A phenylalanine on one of the target's helices offers a binder a broad, oily ring to lean on. It belongs to an Mvd1 C-terminal domain-containing protein, and our binder is a nanobody, numbered sequentially along its chain. Every structure and every gain or loss in binding here comes from computation, not experiment.

Here is the target: MQQTVATSDLFKERITNVVPKHMKLMEEAVAARDFEKFAEVTMKDSNSFHATCADTYPPIYYMNDVSRAAVRAVEAINAAAGKTIAAYTYDAGPNCVVYYLEKDTAAVVGTFFPLLTSTEGWKAEAKSYASGGVQLEEAVATLIQGGVSRVIQTGVGEGPVKTEQHLA

And here is the starting nanobody: QVQLQESGGGLVQAGGSLRLSCAASGSIDKIKYMGWYRQAPGKLRELVAAIFSDGSTLYADSVKGRFTISRDNAKNTVYLQMNSLKAEDTAVYYCNAFIIYRGGGGEYWGQGTQVTVSS

Modelled complex:
């Protein structure tokens, strides 16, 4: 019964300890303009949220296979860079938000754009980044290629740029 | 989109009472929990009280016996009755909710309401 989810130790741990800790770390990362710390906290909080959703009965799964493929893509981008240059986050839904600094656009856009060339929403300059991306495992690339219906690129001044990928 | 609207904060003398309200509006199928956090300057944001969809509650040890969380399901509104207020209760109080709606949901936060307890 979903009503018993309120007594789950994961819900209690998230609301009591995880949320306050992540909010403090996020405040520190923003104040220091430390993107790598911002990215790590962002991804860990997304993971905590979805783990807490799964710790219900019946379980709540907002992410699907395409969502998880996008996580693998972000992990590959960061592994190739040798540091955290991109962060995924998922709300209660399957759509992926990817944060990155403008200087890392080639790595992020260069990885996703070649898979999504016919997908609506790319800015005109997106194709110029194609050589900057990383090679993904074939299964990951295939899932992304077939599973994204829309892209939204947006930015905020000198801060992180975000790209939303909406599933078909 | 879901929005949380807080009210009821203010200045009160030690030993006094305040009642905070938080109304959730927008596309809402089910609220898993609603509750209150607080943050004093320079301190970590801490959980104060939560009420879950099954009616169960959780309170921080520092407020047990003094604060009561309650809910009006028809209005998607949570209340925090704060009695026997102490100077240490001075903080910005934030409403928080885990809300599900068709096609999504998430965790949502209010903007916060200041509670100041004077001696």
């Amino acid at each position: 019964m979903q009503q018993t989810v309120a007594t789950s130790d994961l819900f209690k741990e998230r609301i009591t300890n995880v949320v306050p800790k992540h909010m403090k770390l996020m405040e520190e990362a923003v104040a220091a303009r430390d993107f790598e710390k911002f990215a790590e906290v962002t991804m860990k909080d997304s993971n905590s949220f979805h783990a807490t959703c799964a710790d219900t009965y019946p379980p709540i799964y907002y992410m699907n296979d395409v969502s998880r493929a996008a996580v693998r893509a972000v992990e590959a981008i960061n592994a190739a860079a040798g540091k955290t240059i991109a962060a995924y986050t998922y709300d209660a839904g399957p759509n992926c938000v990817v944060y990155y600094l403008e200087k890392d656009t080639a790595a992020v856009v260069g990885t996703f754009f070649p898979l999504l060339t016919s997908t609506e929403g790319w800015k005109a300059e997106a194709k110029s980044y194609a050589s900057g991306g990383v090679q993904l495992e074939e299964a990951v690339a295939t899932l992304i290629q077939g599973g994204v219906s829309r892209v939204i690129q947006t930015g905020v001044g000198e801060g992180p740029v975000k790209t939303e990928q909406h599933l078909a | 989109q879901v929005q949380l609207q807080e009210s009821g904060g203010g200045l009160v003398q030690a030993g006094g009472s305040l009642r905070l309200s938080c109304a959730a509006s927008g596309s809402i199928d089910k609220i898993k929990y609603m509750g209150w956090y607080r943050q004093a300057p320079g301190k970590l944001r801490e959980l104060v009280a939560a009420i879950f969809s099954d009616g169960s509650t959780l309170y921080a040890d520092s407020v047990k016996g003094r604060f009561t969380i309650s809910r009006d399901n028809a209005k998607n509104t949570v209340y925090l009755q704060m009695n026997s207020l102490k100077a240490e209760d001075t903080a910005v109080y934030y409403c928080n909710a885990f809300i599900i709606y068709r096609g999504g949901g998430g965790e949502y936060w209010g903007q916060g309401t200041q509670v100041t307890v004077s001696s």

That ring is the target's Phe11, touched by the nanobody's Tyr33 and Phe98. The nanobody's framework covers the target's Ile15, Val19 and Met23, while its CDR3 makes a salt bridge from Glu107 to Arg14 and a backbone hydrogen bond from Gly105 to Ala92. Substitutions are always in the nanobody, and each mutant is compared with the parent, the best design so far.

We begin with tyrosine 33 to tryptophan and glycine 106 to alanine, a pair predicted to be harmful. In the parent, Tyr33 of CDR1 rests on the target's Phe11 and Ile15, while Gly106 of CDR3 grazes Phe49 and Ala92. Added bulk could crowd either spot, but the mutant has no reliable pose to inspect.

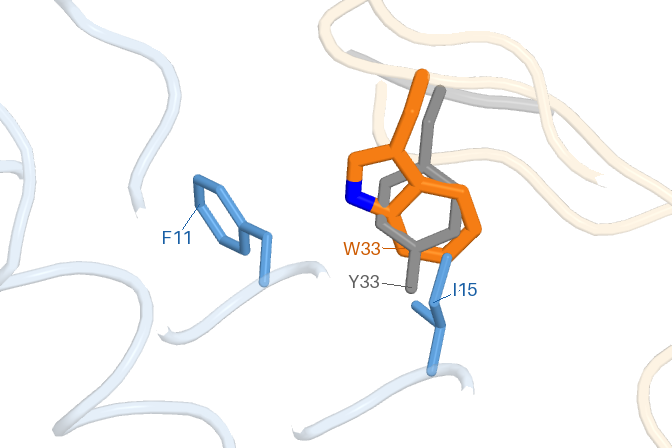
Tyrosine 33 to tryptophan beside Phe11 and Ile15, with the old side chain gray, the new one orange and the target's residues blue. Here and below, any dashes link polar atoms that lie close in one sampled model; some don't hold up in repeat predictions, and the text doesn't count them.

Aspartate 54 to tyrosine with glycine 103 to isoleucine is also predicted to be harmful. Asp54 of CDR2 skims the target's Gln3, Thr4, Ala6 and Thr7, and Gly103 brushes Ala92. The placement becomes uncertain, perhaps because these margins cannot take large side chains.

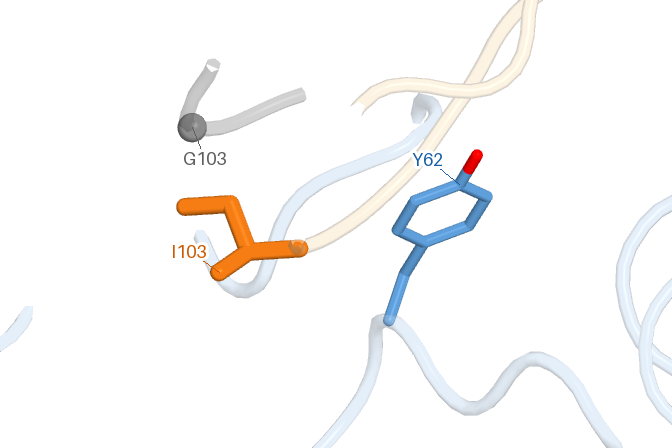
Glycine 103 to isoleucine, laid onto the parent's pose, with the target's Tyr62.

For aspartate 54 to asparagine and leucine 58 to proline, the prediction is again harmful. The first removes a charge. The second replaces a CDR2 leucine lying on the target's Ile15 with a residue that may distort the backbone. No dependable pose emerges.

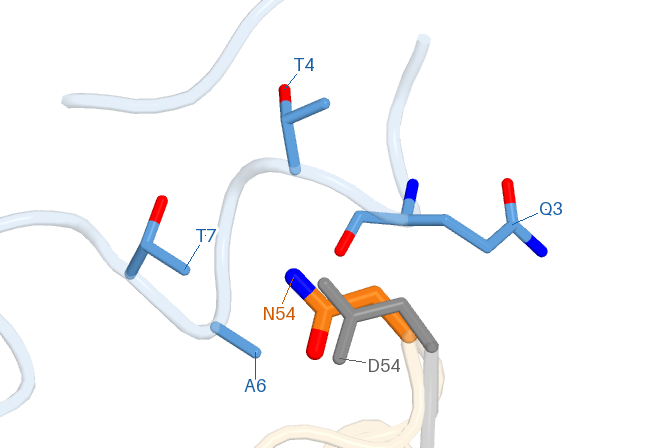
Aspartate 54 to asparagine, laid onto the parent's pose, with the target's Gln3, Thr4, Ala6 and Thr7.

Phenylalanine 52 to leucine, together with phenylalanine 98 to leucine, is predicted to be very helpful. Position 52, in CDR2, keeps the target's Ala6 and trades Ile15 for Phe11. Position 98, in CDR3, keeps Phe49 but releases Phe11 and Cys53. The nanobody's Lys32 and Ser53 gain hydrogen bonds to the target's Gln3 backbone and Thr4, respectively. Smaller hydrophobic side chains may let the surfaces settle together, even though Tyr33 leaves Ile15 and Glu107 nears the target's like-charged Asp45. This mutant becomes the parent.

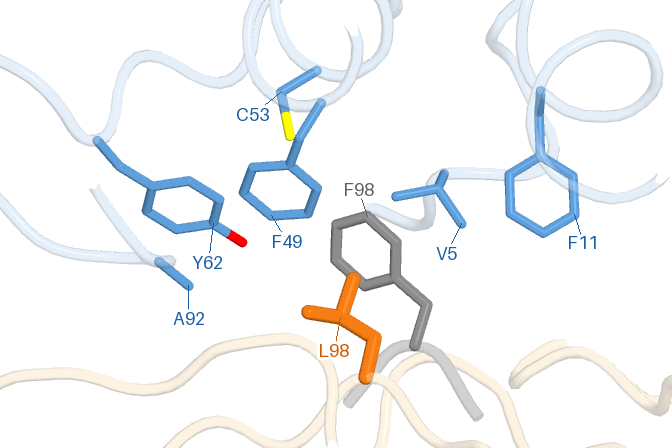
Phenylalanine 98 to leucine among the target's Phe11, Phe49, Cys53 and Tyr62.

Lysine 30 to serine with tyrosine 101 to phenylalanine is predicted to be harmless, leaving binding about the same. Position 30, in CDR1, loses its contact with the target's Gln2, and the Lys32 hydrogen bond goes too. Neither ring at 101 touches the target steadily. We keep the parent.

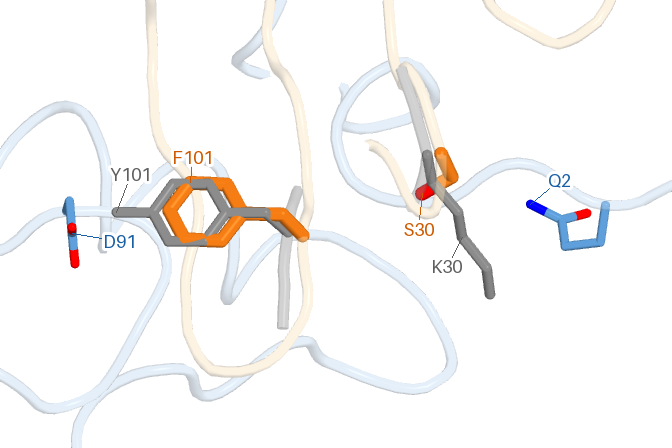
Lysine 30 to serine and tyrosine 101 to phenylalanine, with the target's Gln2 and Asp91.

Take isoleucine 100 to serine and glycine 103 to serine, both in CDR3: they are predicted to be very harmful. Ile100 lies against the target's Tyr62, while Gly103 only brushes Asn95. Losing hydrophobic cover for that ring is a plausible cause, though the mutant's pose is too uncertain to say.

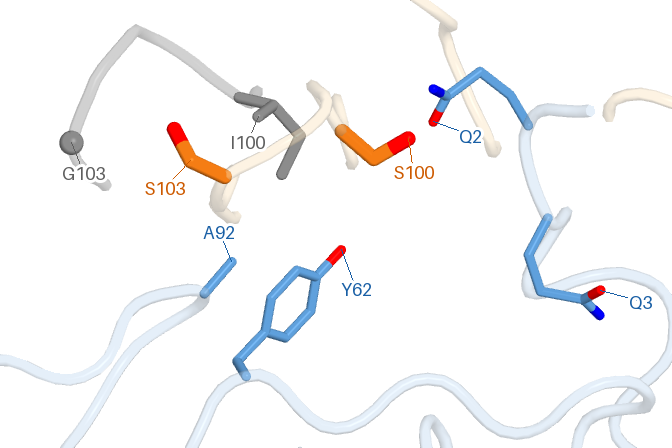
Isoleucine 100 to serine and glycine 103 to serine, with the target's Gln2, Gln3, Tyr62 and Ala92.

Tyrosine 33 to glutamate plus leucine 52 to alanine is likewise predicted to be severely harmful. The parent's tyrosine covers the target's Val5 and Phe11, and its leucine covers Ala6 and Phe11. A charge and a stub are probably poor partners for this oily patch, and no convincing complex forms.

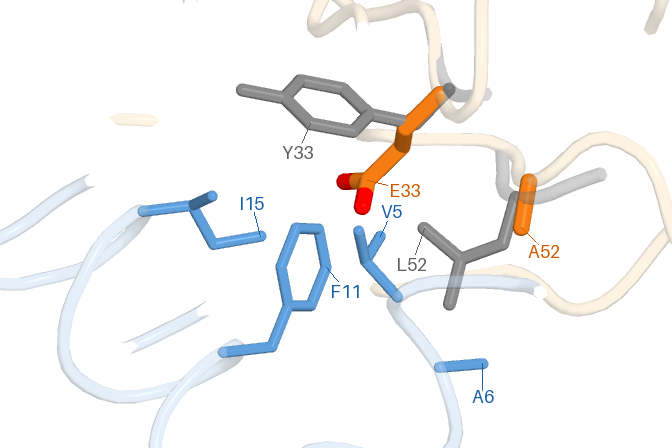
Tyrosine 33 to glutamate and leucine 52 to alanine, laid onto the parent's pose, with the target's Val5, Ala6, Phe11 and Ile15.

With aspartate 54 to valine and tyrosine 101 to arginine, the predicted effect is strongly harmful. Asp54 only skims the target's Thr4 and Ala6, and Tyr101 has no lasting partner, so the contacts do not explain why the pose is lost.

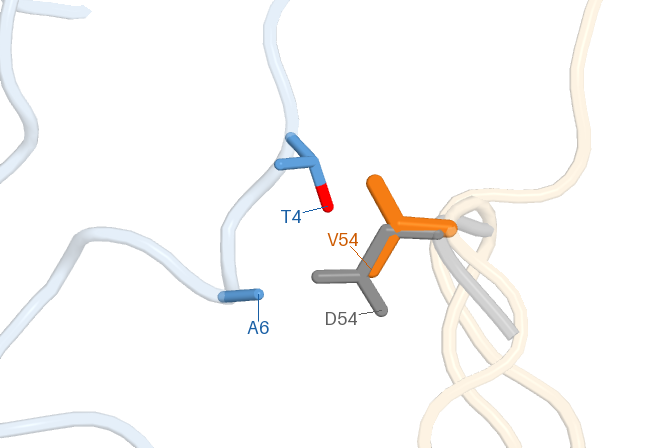
Aspartate 54 to valine, laid onto the parent's pose, with the target's Thr4 and Ala6.

Lysine 30 to asparagine and tyrosine 33 to lysine are together predicted to be very harmful, with no trustworthy pose. Position 30 has already given up the target's Gln2 without penalty, so suspicion falls on replacing the ring over Val5 and Phe11 with a charge.

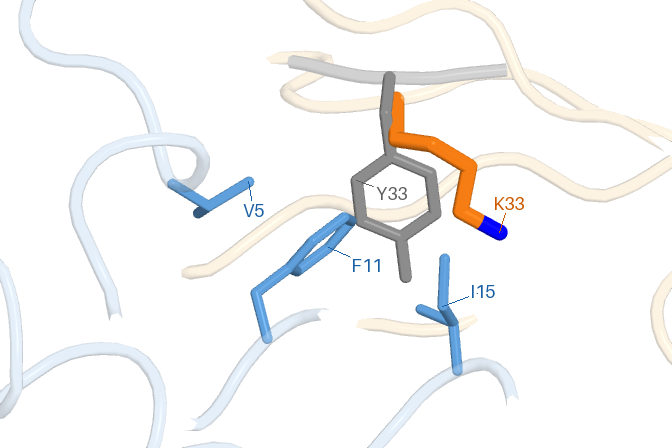
Tyrosine 33 to lysine, laid onto the parent's pose, with the target's Val5, Phe11 and Ile15.

Now leucine 52 to proline with glycine 104 to arginine, which is predicted to be highly harmful. Leu52 sits on the target's Ala6 and Phe11, and Gly104 of CDR3 passes close to Ala92 and Gly93. Either substitution could strain its loop, and the uncertain pose cannot separate them.

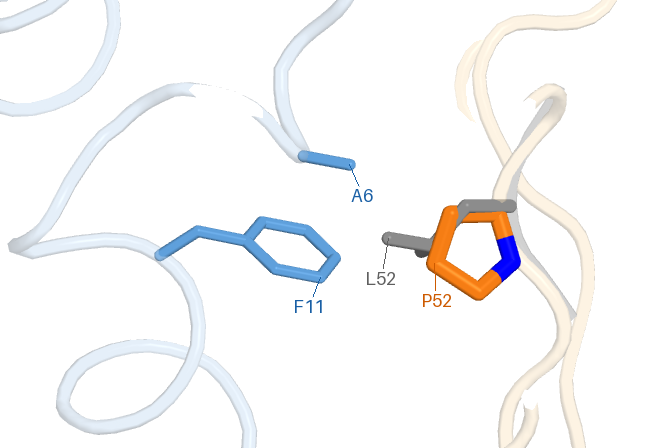
Leucine 52 to proline beside the target's Ala6 and Phe11.

Pair leucine 52 to proline with tyrosine 101 to phenylalanine, and the prediction is helpful. Proline keeps the target's Ala6 and Phe11, Phe101 still has no steady partner, and the nanobody's Leu58 leaves Ile15. The compact proline ring may stiffen CDR2 while preserving its packing, which also points to Arg104 as the previous mutant's problem. Both substitutions enter the parent.

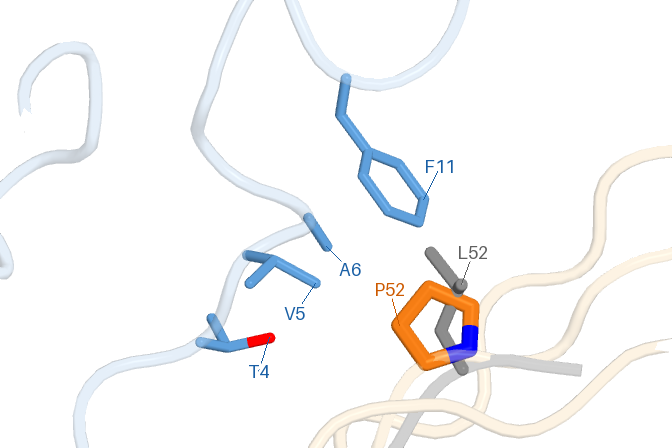
Leucine 52 to proline with the target's Thr4, Val5, Ala6 and Phe11.

Aspartate 54 to asparagine with glycine 104 to serine is predicted to be very harmful. The original residues only graze the target, Asp54 at Thr4 and Ala6, Gly104 at Ala92, yet the pose becomes unreliable. Perhaps CDR3 needs glycine's backbone freedom, although losing the aspartate could matter too.

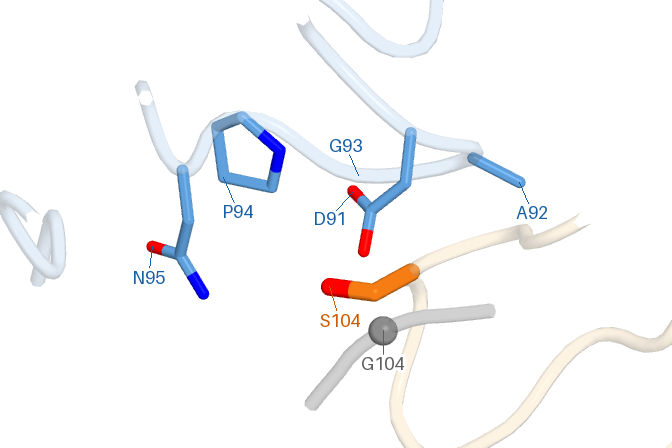
Glycine 104 to serine, laid onto the parent's pose, beside the target's loop from Asp91 to Asn95.

For tyrosine 33 to aspartate and isoleucine 100 to valine, the predicted result is severely harmful. A charge replaces the ring on the target's Val5 and Phe11, and the side chain on Tyr62 shortens. Both could weaken hydrophobic packing, but no firm pose confirms it.

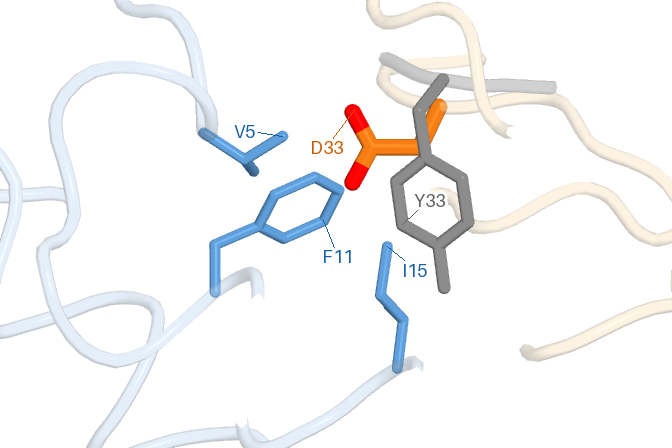
Tyrosine 33 to aspartate, laid onto the parent's pose, with the target's Val5, Phe11 and Ile15.

Lysine 30 to serine alongside leucine 98 to methionine is predicted to be helpful. Where leucine rests on the target's Phe49, methionine also reaches Val5 and Tyr62. Position 30 goes from no steady contact to a light touch on Gln2. Methionine's flexible reach is the likelier explanation, though it is not tested alone. We carry both forward.

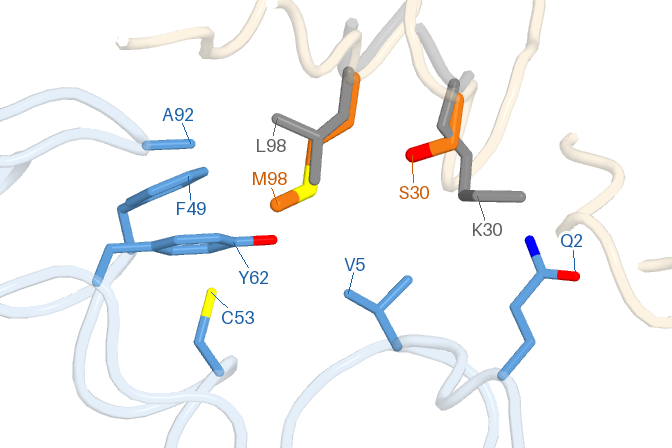
Leucine 98 to methionine and lysine 30 to serine, with the target's Gln2, Val5, Phe49 and Tyr62.

Tyrosine 33 to phenylalanine with leucine 58 to tyrosine is predicted to be strongly harmful. Tyr33 covers the target's Val5 and Phe11, and Leu58 now lies on Phe11 and Lys12. The missing hydroxyl or the added bulk could be responsible, and the mutant offers no credible pose.

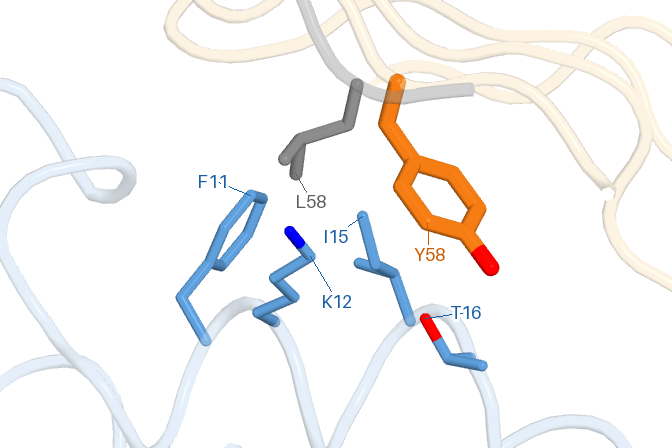
Leucine 58 to tyrosine with the target's Phe11, Lys12, Ile15 and Thr16.

Proline 52 to phenylalanine and methionine 98 to phenylalanine restore the starting rings, and are predicted to be harmful. Phe98 adds the target's Cys53 and Ala92 to methionine's partners, and Lys32 gains Val5. But position 52 trades Phe11 for Val5, Tyr33 loses Val5, and Leu58 loses Phe11. The large rings seem to displace useful packing nearby, so the parent stands.

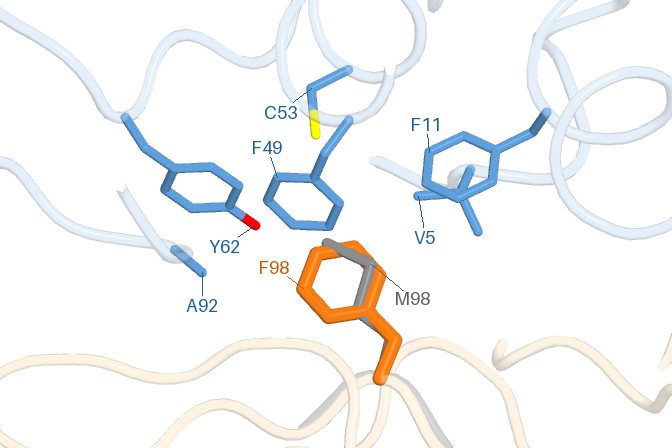
Methionine 98 to phenylalanine among the target's Val5, Phe49, Cys53, Tyr62 and Ala92.

The best design therefore carries Ser30, Pro52, Met98 and Phe101. It has a confidently modelled interface and is predicted to bind far better than the start.

Here is its sequence: QVQLQESGGGLVQAGGSLRLSCAASGSIDSIKYMGWYRQAPGKLRELVAAIPSDGSTLYADSVKGRFTISRDNAKNTVYLQMNSLKAEDTAVYYCNAMIIFRGGGGEYWGQGTQVTVSS

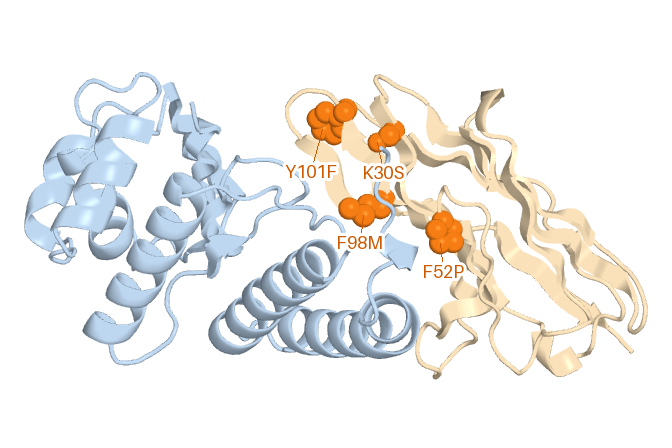
The final complex, with the target pale blue, the nanobody pale orange and the side chains that differ from the start as orange spheres.

So what does this target want? The predictions favor hydrophobic cover of its Phe11 and neighbors, from tyrosine at 33, compact proline at 52 and leucine at 58. They favor flexible methionine at 98 across the target's Val5, Phe49 and Tyr62, with isoleucine at 100 also on Tyr62.

The favored design retains the framework's Tyr37, Leu44, Arg45, Leu47 and Trp109 along the target's stretch from Ile15 to Lys24. It also has the Glu107 salt bridge and hydrogen bonds from Lys32, Tyr37 and Gly105 to the target's backbone. None of these positions is varied here.

With the caution that substitutions always come in pairs, the predictions argue against a charge at 33, phenylalanines at both 52 and 98, and replacing Asp54 or the CDR3 glycines at 103, 104 and 106.